# Swapping side chains on a minibinder for a YfiR family protein

The target is a YfiR family protein from Azonexaceae.

Target sequence: MAARWHSLSSRLFLLLLLALQPWGHAYPQANNESQLKAAYLVNFLKYVDWPEATPTATICLFGRDTLGGYLAPYETRSIAGRELRIRRVTGPDQMGDCQLLFIPESEEARYGAVLRWVERLSVLTVSDAEIFTRQGGAIALVRAEGRLQFDINVAAVSAAGLKPSSQLMRLARVVIGAAK

Starting binder: MLTDEKRHTLNVYAPAENAEAIAQYALQNGGKELLDEFIEYMRQQPDYDPEFEKEAQELYAKLAQ

This is the structural model for those sequences.
């Protein structure tokens, strides 16, 4: 049987396509956990009340930044009547501008120092390390039961002069530090 | 299908008002059927916002092209 002309052209074209594809370039196929974490930080700005009304709400990122690119789309938006700002911070003199401070799990050795820097400020502290709420932090993002959830230390939130909404409390996986 | 895990994830994006993330997630994890199931779920919630639904549908259509 004579091969069709397109079959011969397909062999040469296939070699070129194999050179373009043999390394298995996968289109993004994983759920982006950093995108979920970024959305959680924005939700916390919505569901926690700060004692001072401000026209902006600043999310401060401490240490190794894995969230900044996923937070950038929110900067053009008003969240709970405030314009969102994202800042990277490295030391205590920058913490007074923060409404929320994210301290990644990779910075666990520094939690004690960082929590001391903000202890007299109205700053919501958040980490993606599960132990964070047991070390005096306010909110820990945790992976449990195949989903990203959060634990809340209500005593730490109250000590910062902040008030969590009843909706936030209902969504938490674990609540510690509550008088009940 | 709108499984409990998928509903949980979409319910993280919705209060953050991230219609792009909802549309992207639906496209990657179940297509238009998933988006439609989540929209029906949103319509049953007391804080339902039809403008947010419209935005998510428009962004899905754009991404699916």
């Amino acid at each position: 049987m004579a091969a069709r002309w397109h079959s011969l052209s397909s062999r040469l074209f296939l070699l070129l396509l194999l050179a373009l594809q043999p390394w298995g370039h996968a289109y993004p196929q994983a759920n982006n956990e950093s995108q979920l974490k970024a959305a959680y930080l924005v939700n916390f700005l919505k569901y926690v009340d700060w004692p001072e009304a401000t026209p902006t709400a600043t999310i401060c990122l401490f240490g190794r930044d894995t969230l900044g690119g996923y937070l950038a789309p929110y900067e053009t938006r008003s969240i709970a009547g405030r314009e969102l700002r994202i800042r990277r911070v490295t030391g205590p003199d920058q913490m007074g501008d923060c409404q929320l401070l994210f301290i990644p799990e990779s910075e666990e050795a520094r939690y004690g120092a960082v929590l001391r820097w903000v202890e007299r400020l109205s700053v919501l502290t958040v980490s993606d390390a599960e132990i964070f709420t047991r070390q005096g932090g306010a909110i820990a993002l945790v992976r449990a039961e195949g989903r990203l959830q959060f634990d809340i230390n209500v005593a730490a939130v109250s000590a910062a002069g902040l008030k969590p909404s009843s909706q936030l409390m209902r969504l938490a996986r674990v609540v510690i530090g509550a008088a009940k | 299908m709108l499984t409990d895990e998928k509903r949980h994830t979409l319910n993280v994006y919705a209060p953050a008002e991230n219609a792009e993330a909802i549309a992207q997630y639906a496209l990657q994890n179940g297509g238009k059927e998933l988006l439609d199931e989540f929209i029906e779920y949103m319509r049953q919630q007391p804080d339902y916002d039809p403008e947010f639904e419209k935005e998510a549908q428009e962004l899905y259509a754009k991404l699916a092209q």

Every structure and binding effect here comes from a prediction model, so treat each as a plausible guess rather than a measurement.

## Y13N/A16I/E20M

Does Y13N/A16I/E20M improve or worsen binding to the target?

Prediction: It worsens it greatly. In the starting design, Y13 on the binder's first helix lies against target Q35, L36 and A39, while A16 nestles against target A39, V42 and Y74. Binder E20 has no steady partner. The variant cannot be placed reliably, perhaps because it removes a broad ring and crowds a tight spot. The starting design remains the base for edits.

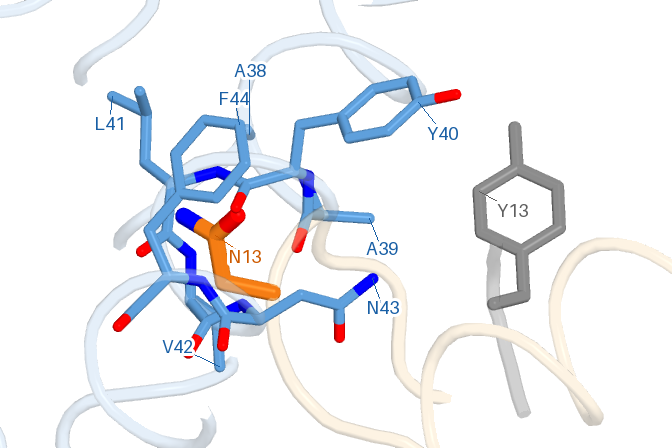
Y13N laid onto the earlier pose near target A39, Y40 and N43, with the old side chain gray, the new one orange and target residues blue. In every panel, a dashed line is a polar contact in that particular model; the discussion ignores those that don't recur across predictions.

## H8N/P15E/N18D

Does H8N/P15E/N18D affect how the binder binds?

Prediction: It seems to, with binding much improved. Binder P15 rested against target Y47. Glutamate hydrogen-bonds to that tyrosine, adds a salt bridge to target K46 and keeps the backbone hydrogen bond to K46. In the binder's loop, D18 hydrogen-bonds to target Y74 as asparagine did. Binder N8 still touches target R147, though histidine's hydrogen bonds to target Y40 and the L148 backbone are absent.

An acid facing a lysine is an appealing explanation, but no swap is tested alone. All three carry forward as the best design so far.

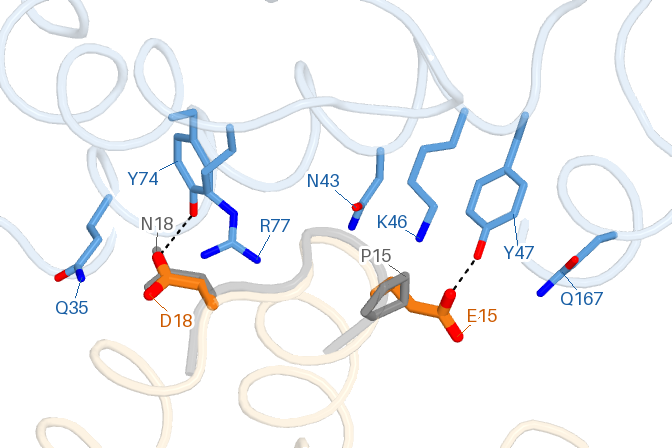
P15E and N18D near target K46, Y47 and Y74.

## A16Q/D18I/Q28T

After A16Q/D18I/Q28T, how does the binder compare with the best design so far?

Prediction: It binds far worse, with no dependable docking. Glutamine may be too long for alanine's place beside target A39 and Y74, and isoleucine cannot supply D18's side-chain hydrogen bond to Y74. Binder Q28, on the second helix, only grazed target N32.

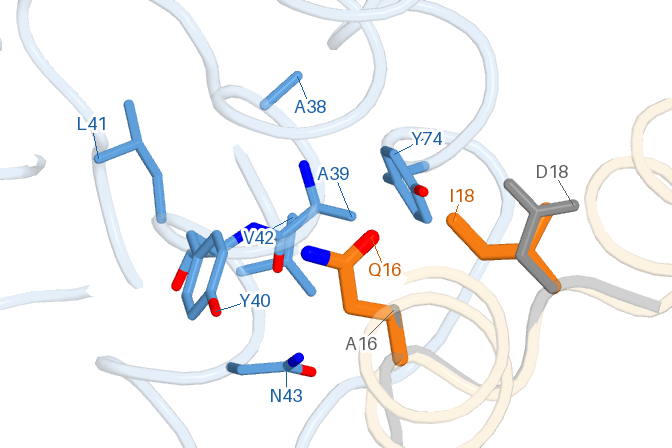
A16Q and D18I laid onto the earlier pose near target A39, V42 and Y74.

## E5T/N8V

Is E5T/N8V a help or a hindrance to binding?

Prediction: A major hindrance. Binder E5 and N8 both lay against target R147, and the variant finds no convincing position. Arginine generally suits acidic and polar neighbors. Threonine and valine also branch close to the backbone, which may unsettle the first helix.

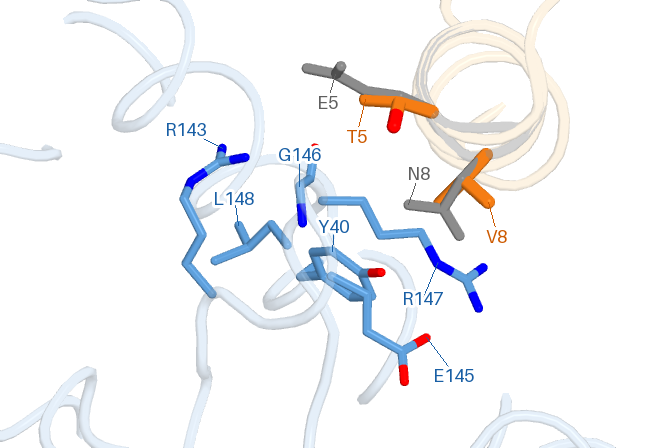
E5T and N8V laid onto the earlier pose near target R143, R147 and L148.

## A16V/E17Q/D18L

Does A16V/E17Q/D18L make a difference to binding?

Prediction: It appears to weaken it sharply. The binder's loop used E17 for a salt bridge to target K46 and D18 for a hydrogen bond to target Y74. This variant removes both charges and enlarges A16. Any of these could explain why its placement becomes uncertain.

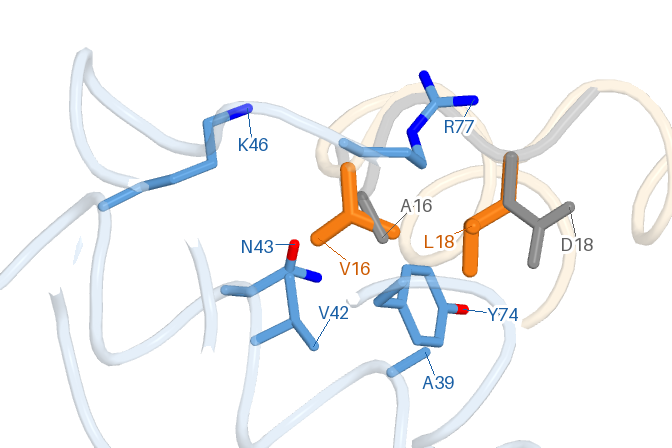
A16V and D18L laid onto the earlier pose near target V42, K46 and Y74.

## V12W/Y13T

How does V12W/Y13T measure up against the best design so far?

Prediction: It binds much worse, and no pose is trustworthy. Binder V12 fitted against target L36, A39 and Y40, with Y13 covering the adjoining surface. Tryptophan probably overfills the first site, while threonine is likely too short to cover the second.

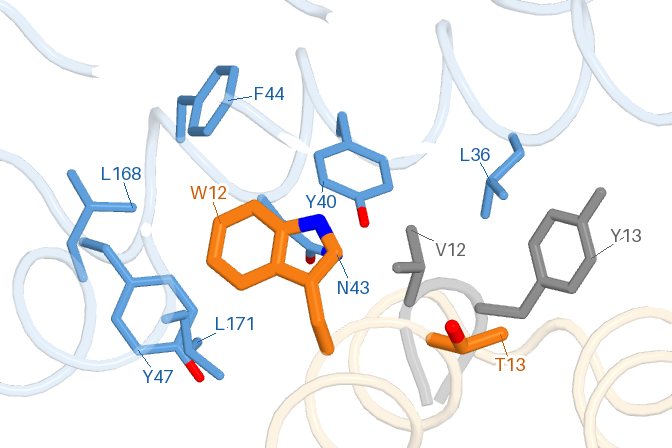
V12W and Y13T with target L36, Y40 and N43.

## K6D/E15A/D18N

Does K6D/E15A/D18N strengthen or weaken binding?

Prediction: It weakens it greatly. Binder A15 keeps the backbone bond to target K46 but loses the salt bridge and the hydrogen bond to target Y47. Binder N18 preserves the contacts with target Y74, and position 6 has no steady partner either way. That points toward the loss of E15, although all three swaps also change charge.

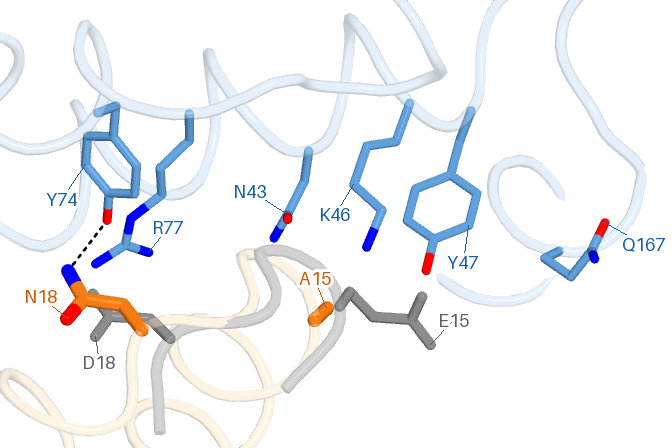
E15A and D18N near target K46, Y47 and Y74.

## N8Y/D18F

Does N8Y/D18F change how well the binder binds?

Prediction: It seems to, and binding drops steeply. Small polar side chains beside target R147 and Y74 give way to large rings, and the binder no longer docks convincingly. Crowding is one possibility, and phenylalanine also cannot replace aspartate's hydrogen bond.

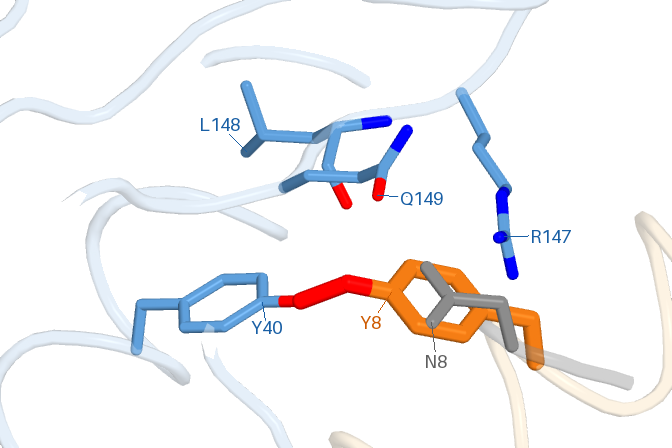
N8Y near target Y40, R147 and L148.

## V12M/E15S/E17D

With V12M/E15S/E17D, where does the binder stand against the best design so far?

Prediction: It binds worse. Binder S15 hydrogen-bonds to target N43 and Y47, but neither it nor the shortened D17 forms a salt bridge with target K46. Binder M12 keeps target L36 and Y40 but loses A39. The unchanged A16 also loses A39, along with its backbone bond to N43. Glutamate's reach and valine's compactness may both matter.

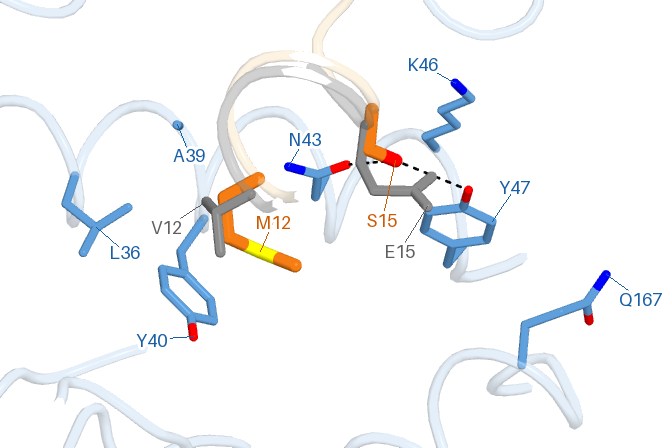
V12M and E15S near target L36, Y40, K46 and Y47.

## E5A/V12I

Does E5A/V12I tighten or loosen the binder's hold on the target?

Prediction: It loosens it. Binder I12 retains valine's contacts with target L36, A39, Y40 and N43, whereas A5 loses touch with target R147. The missing glutamate is the more visible suspect, but isoleucine's extra bulk could also carry a cost.

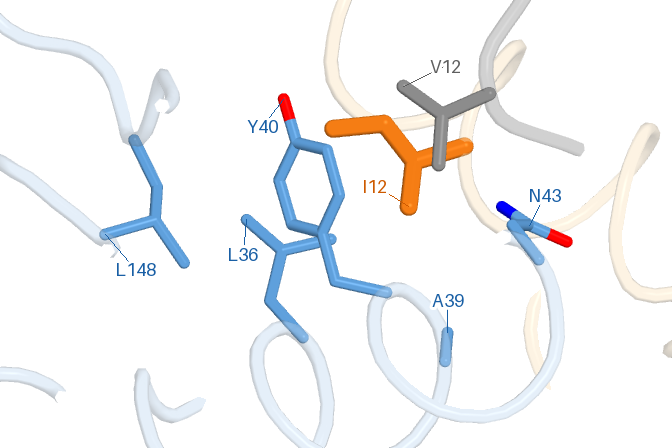
V12I near target L36, A39 and Y40.

## T9Q/V12Q/E15W

Does T9Q/V12Q/E15W have an effect on binding?

Prediction: Apparently so, as binding weakens greatly and the pose becomes unreliable. Binder T9 and V12 both leaned on the nonpolar target L36, which is probably a poor partner for long, polar glutamines. Tryptophan also removes the acid facing target K46 and Y47.

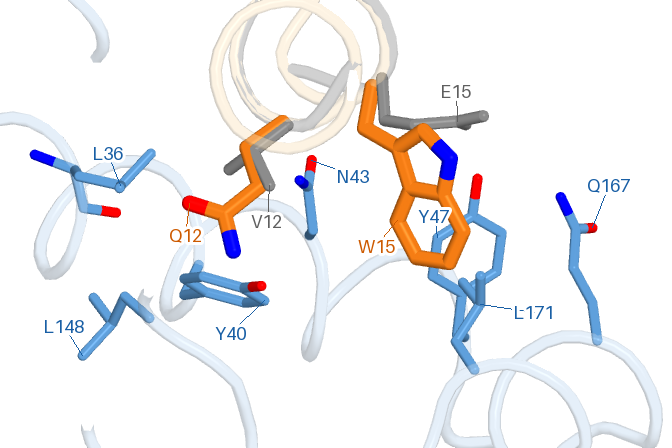
E15W and V12Q laid onto the earlier pose near target L36, Y40 and Y47.

## K6Q/E55K

Following K6Q/E55K, how does the binder compare with the best design so far?

Prediction: It binds better. Neither binder position 6, on the first helix, nor 55, on the fourth, touches the target steadily before or after. Elsewhere, binder E5 gains a salt bridge with target R143. Any benefit from these swaps is presumably indirect, and the contacts do not reveal its route. Both carry forward into the new best design so far.

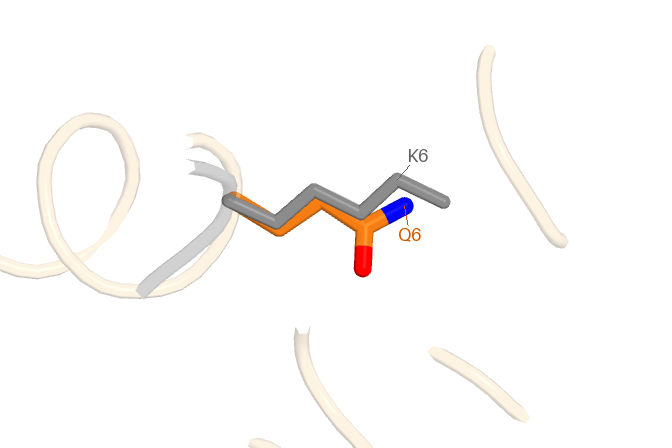
K6Q, with no target residue near enough to be drawn.

## E5Q/D18P

Does E5Q/D18P help or hurt binding?

Prediction: It hurts badly, leaving no credible pose. Binder E5 paired with target R143 and lay along G146 and R147. Glutamine keeps its shape but not its charge. Proline removes D18's hydrogen bond to target Y74 and may distort the binder's loop.

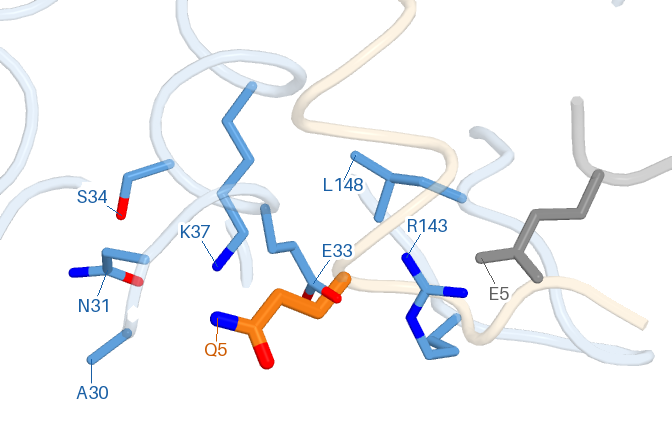
E5Q laid onto the earlier pose with target K37, R143 and L148.

## D4N/E17Q/A21I

Does D4N/E17Q/A21I alter binding?

Prediction: It seems to weaken it greatly. Binder Q17 has a backbone hydrogen bond to target R77 but no salt bridge to K46, and position 4 loses its faint contact with target R147. Binder I21, on the second helix, now meets target P28, A30 and Q35. Binder Y13, Y25 and N29 also gain contacts around target A30 and N31. These additions evidently do not compensate, perhaps because the lost charge matters more.

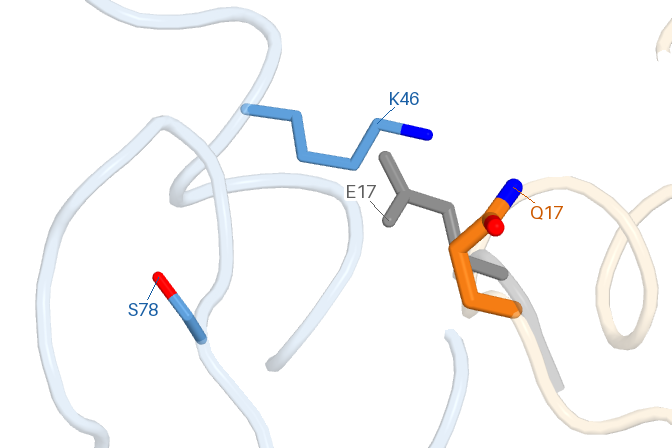
E17Q near target K46 and S78.

## E15I/A16Q/D18F

How does E15I/A16Q/D18F fare against the best design so far?

Prediction: It binds far worse and cannot be positioned with confidence. The side chains that hydrogen-bonded to target Y47 and Y74 become nonpolar, while the alanine against target A39 and V42 grows. Lost hydrogen bonds and crowding may both contribute.

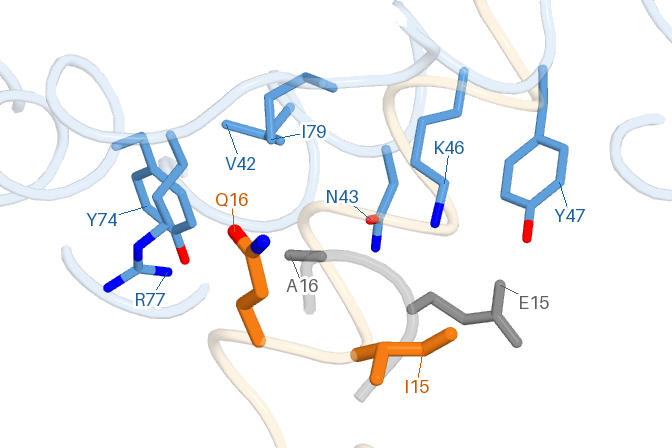
A16Q and E15I laid onto the earlier pose near target V42, Y47 and Y74.

## E15D/E17Y

Does E15D/E17Y improve or worsen binding?

Prediction: It worsens it greatly. Binder D15 only skims target N43, K46 and Y47, and Y17 brushes K46 without a salt bridge. The binder shifts, losing its links from E5 to target R143, N8 to L148 and A16 to A39. Aspartate keeps the charge at position 15, so reach may matter too, though the tyrosine could be responsible.

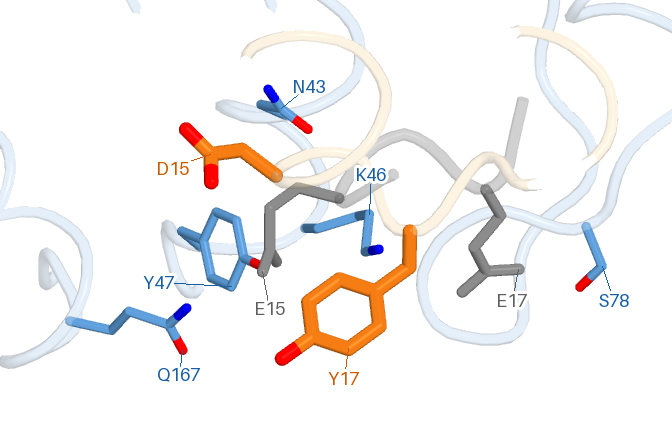
E15D and E17Y near target N43, K46 and Y47.

## E5A/A16V

Does E5A/A16V affect how the binder binds?

Prediction: It appears to, with binding much weaker. Binder A5 cannot pair with target R143. Binder V16 touches target V42, N43 and Y74 but loses A39 and the backbone bond to N43. The pose moves: binder Q24 meets target A30, while N8 lets go of target R147 and L148, and E17 loses its salt bridge to K46. Valine may be wedging the helix out of place as alanine frees its other end.

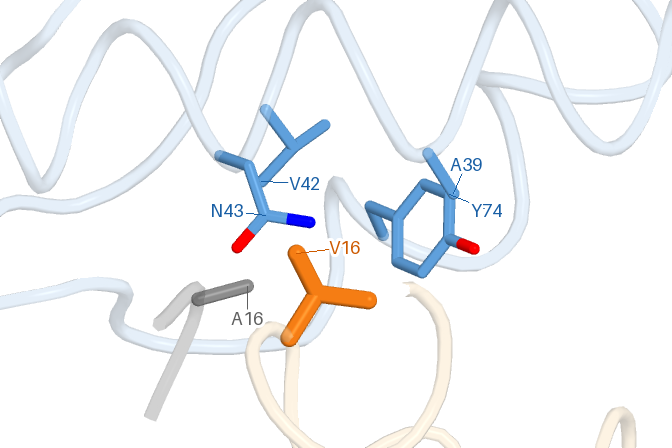
A16V near target A39, V42, N43 and Y74.

## Y13S/D18Y

After Y13S/D18Y, how does the binder compare with the best design so far?

Prediction: It binds much worse, with no reliable placement. Serine is probably too small to cover target Q35, L36 and A39. Tyrosine can hydrogen-bond, but may be too bulky for aspartate's place beside target Y74.

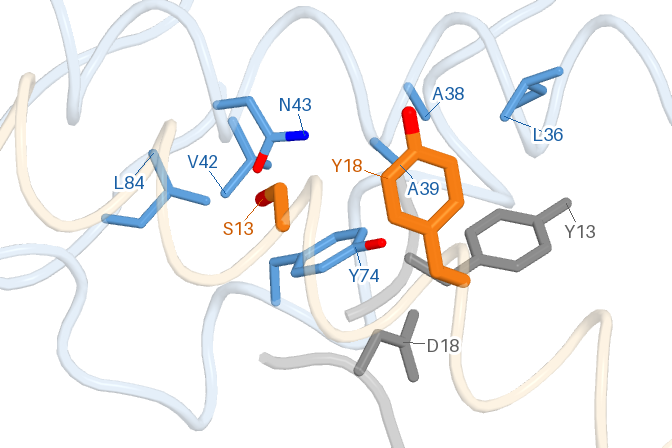
D18Y and Y13S laid onto the earlier pose near target L36, A39 and Y74.

## What this target wants from a binder

The best design overall carries K6Q/H8N/P15E/N18D/E55K. It has a confidently modelled interface and is predicted to bind far better than the starting design.

Final binder: MLTDEQRNTLNVYAEAEDAEAIAQYALQNGGKELLDEFIEYMRQQPDYDPEFEKKAQELYAKLAQ

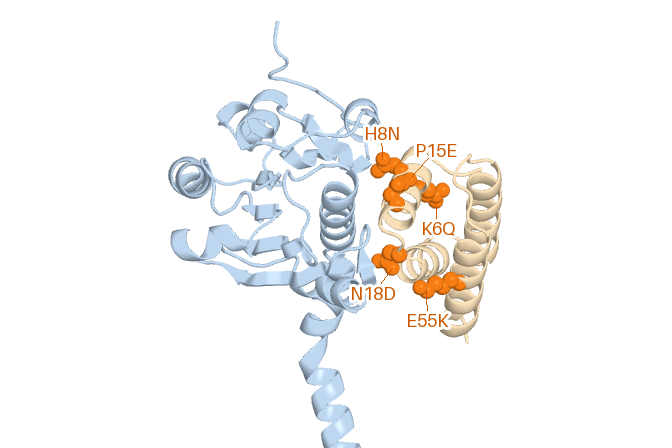
The final complex, with the target pale blue, the binder pale orange and the changed side chains as orange spheres.

The predictions favor a binder helix with a closely fitted, largely nonpolar middle. Compact V12 meets target L36, A39 and Y40, the broad Y13 ring covers target Q35, L36 and A39, and T9 rests on L36. Tiny A16 sits against target A39, V42 and Y74, and the backbone at binder positions 12 and 16 hydrogen-bonds to target N43.

Around that patch, they favor acidic and polar side chains. Binder E5 pairs with target R143, and E17 with target K46. Binder E15 hydrogen-bonds to target Y47 and, through its backbone, to K46, although its own salt bridge is absent from the final model. Small polar residues suit binder position 8, beside target R147 and L148, and position 18, beside target Y74. On the binder's second helix, Q24 adds a hydrogen bond to target Q35.

The predictions argue against enlarging binder positions 12 or 16, shrinking 13, shortening or neutralizing the glutamates at 5, 15 and 17, and putting nonpolar or aromatic side chains at 8 or 18. Every variant combines swaps, so these preferences are inferred from patterns across variants.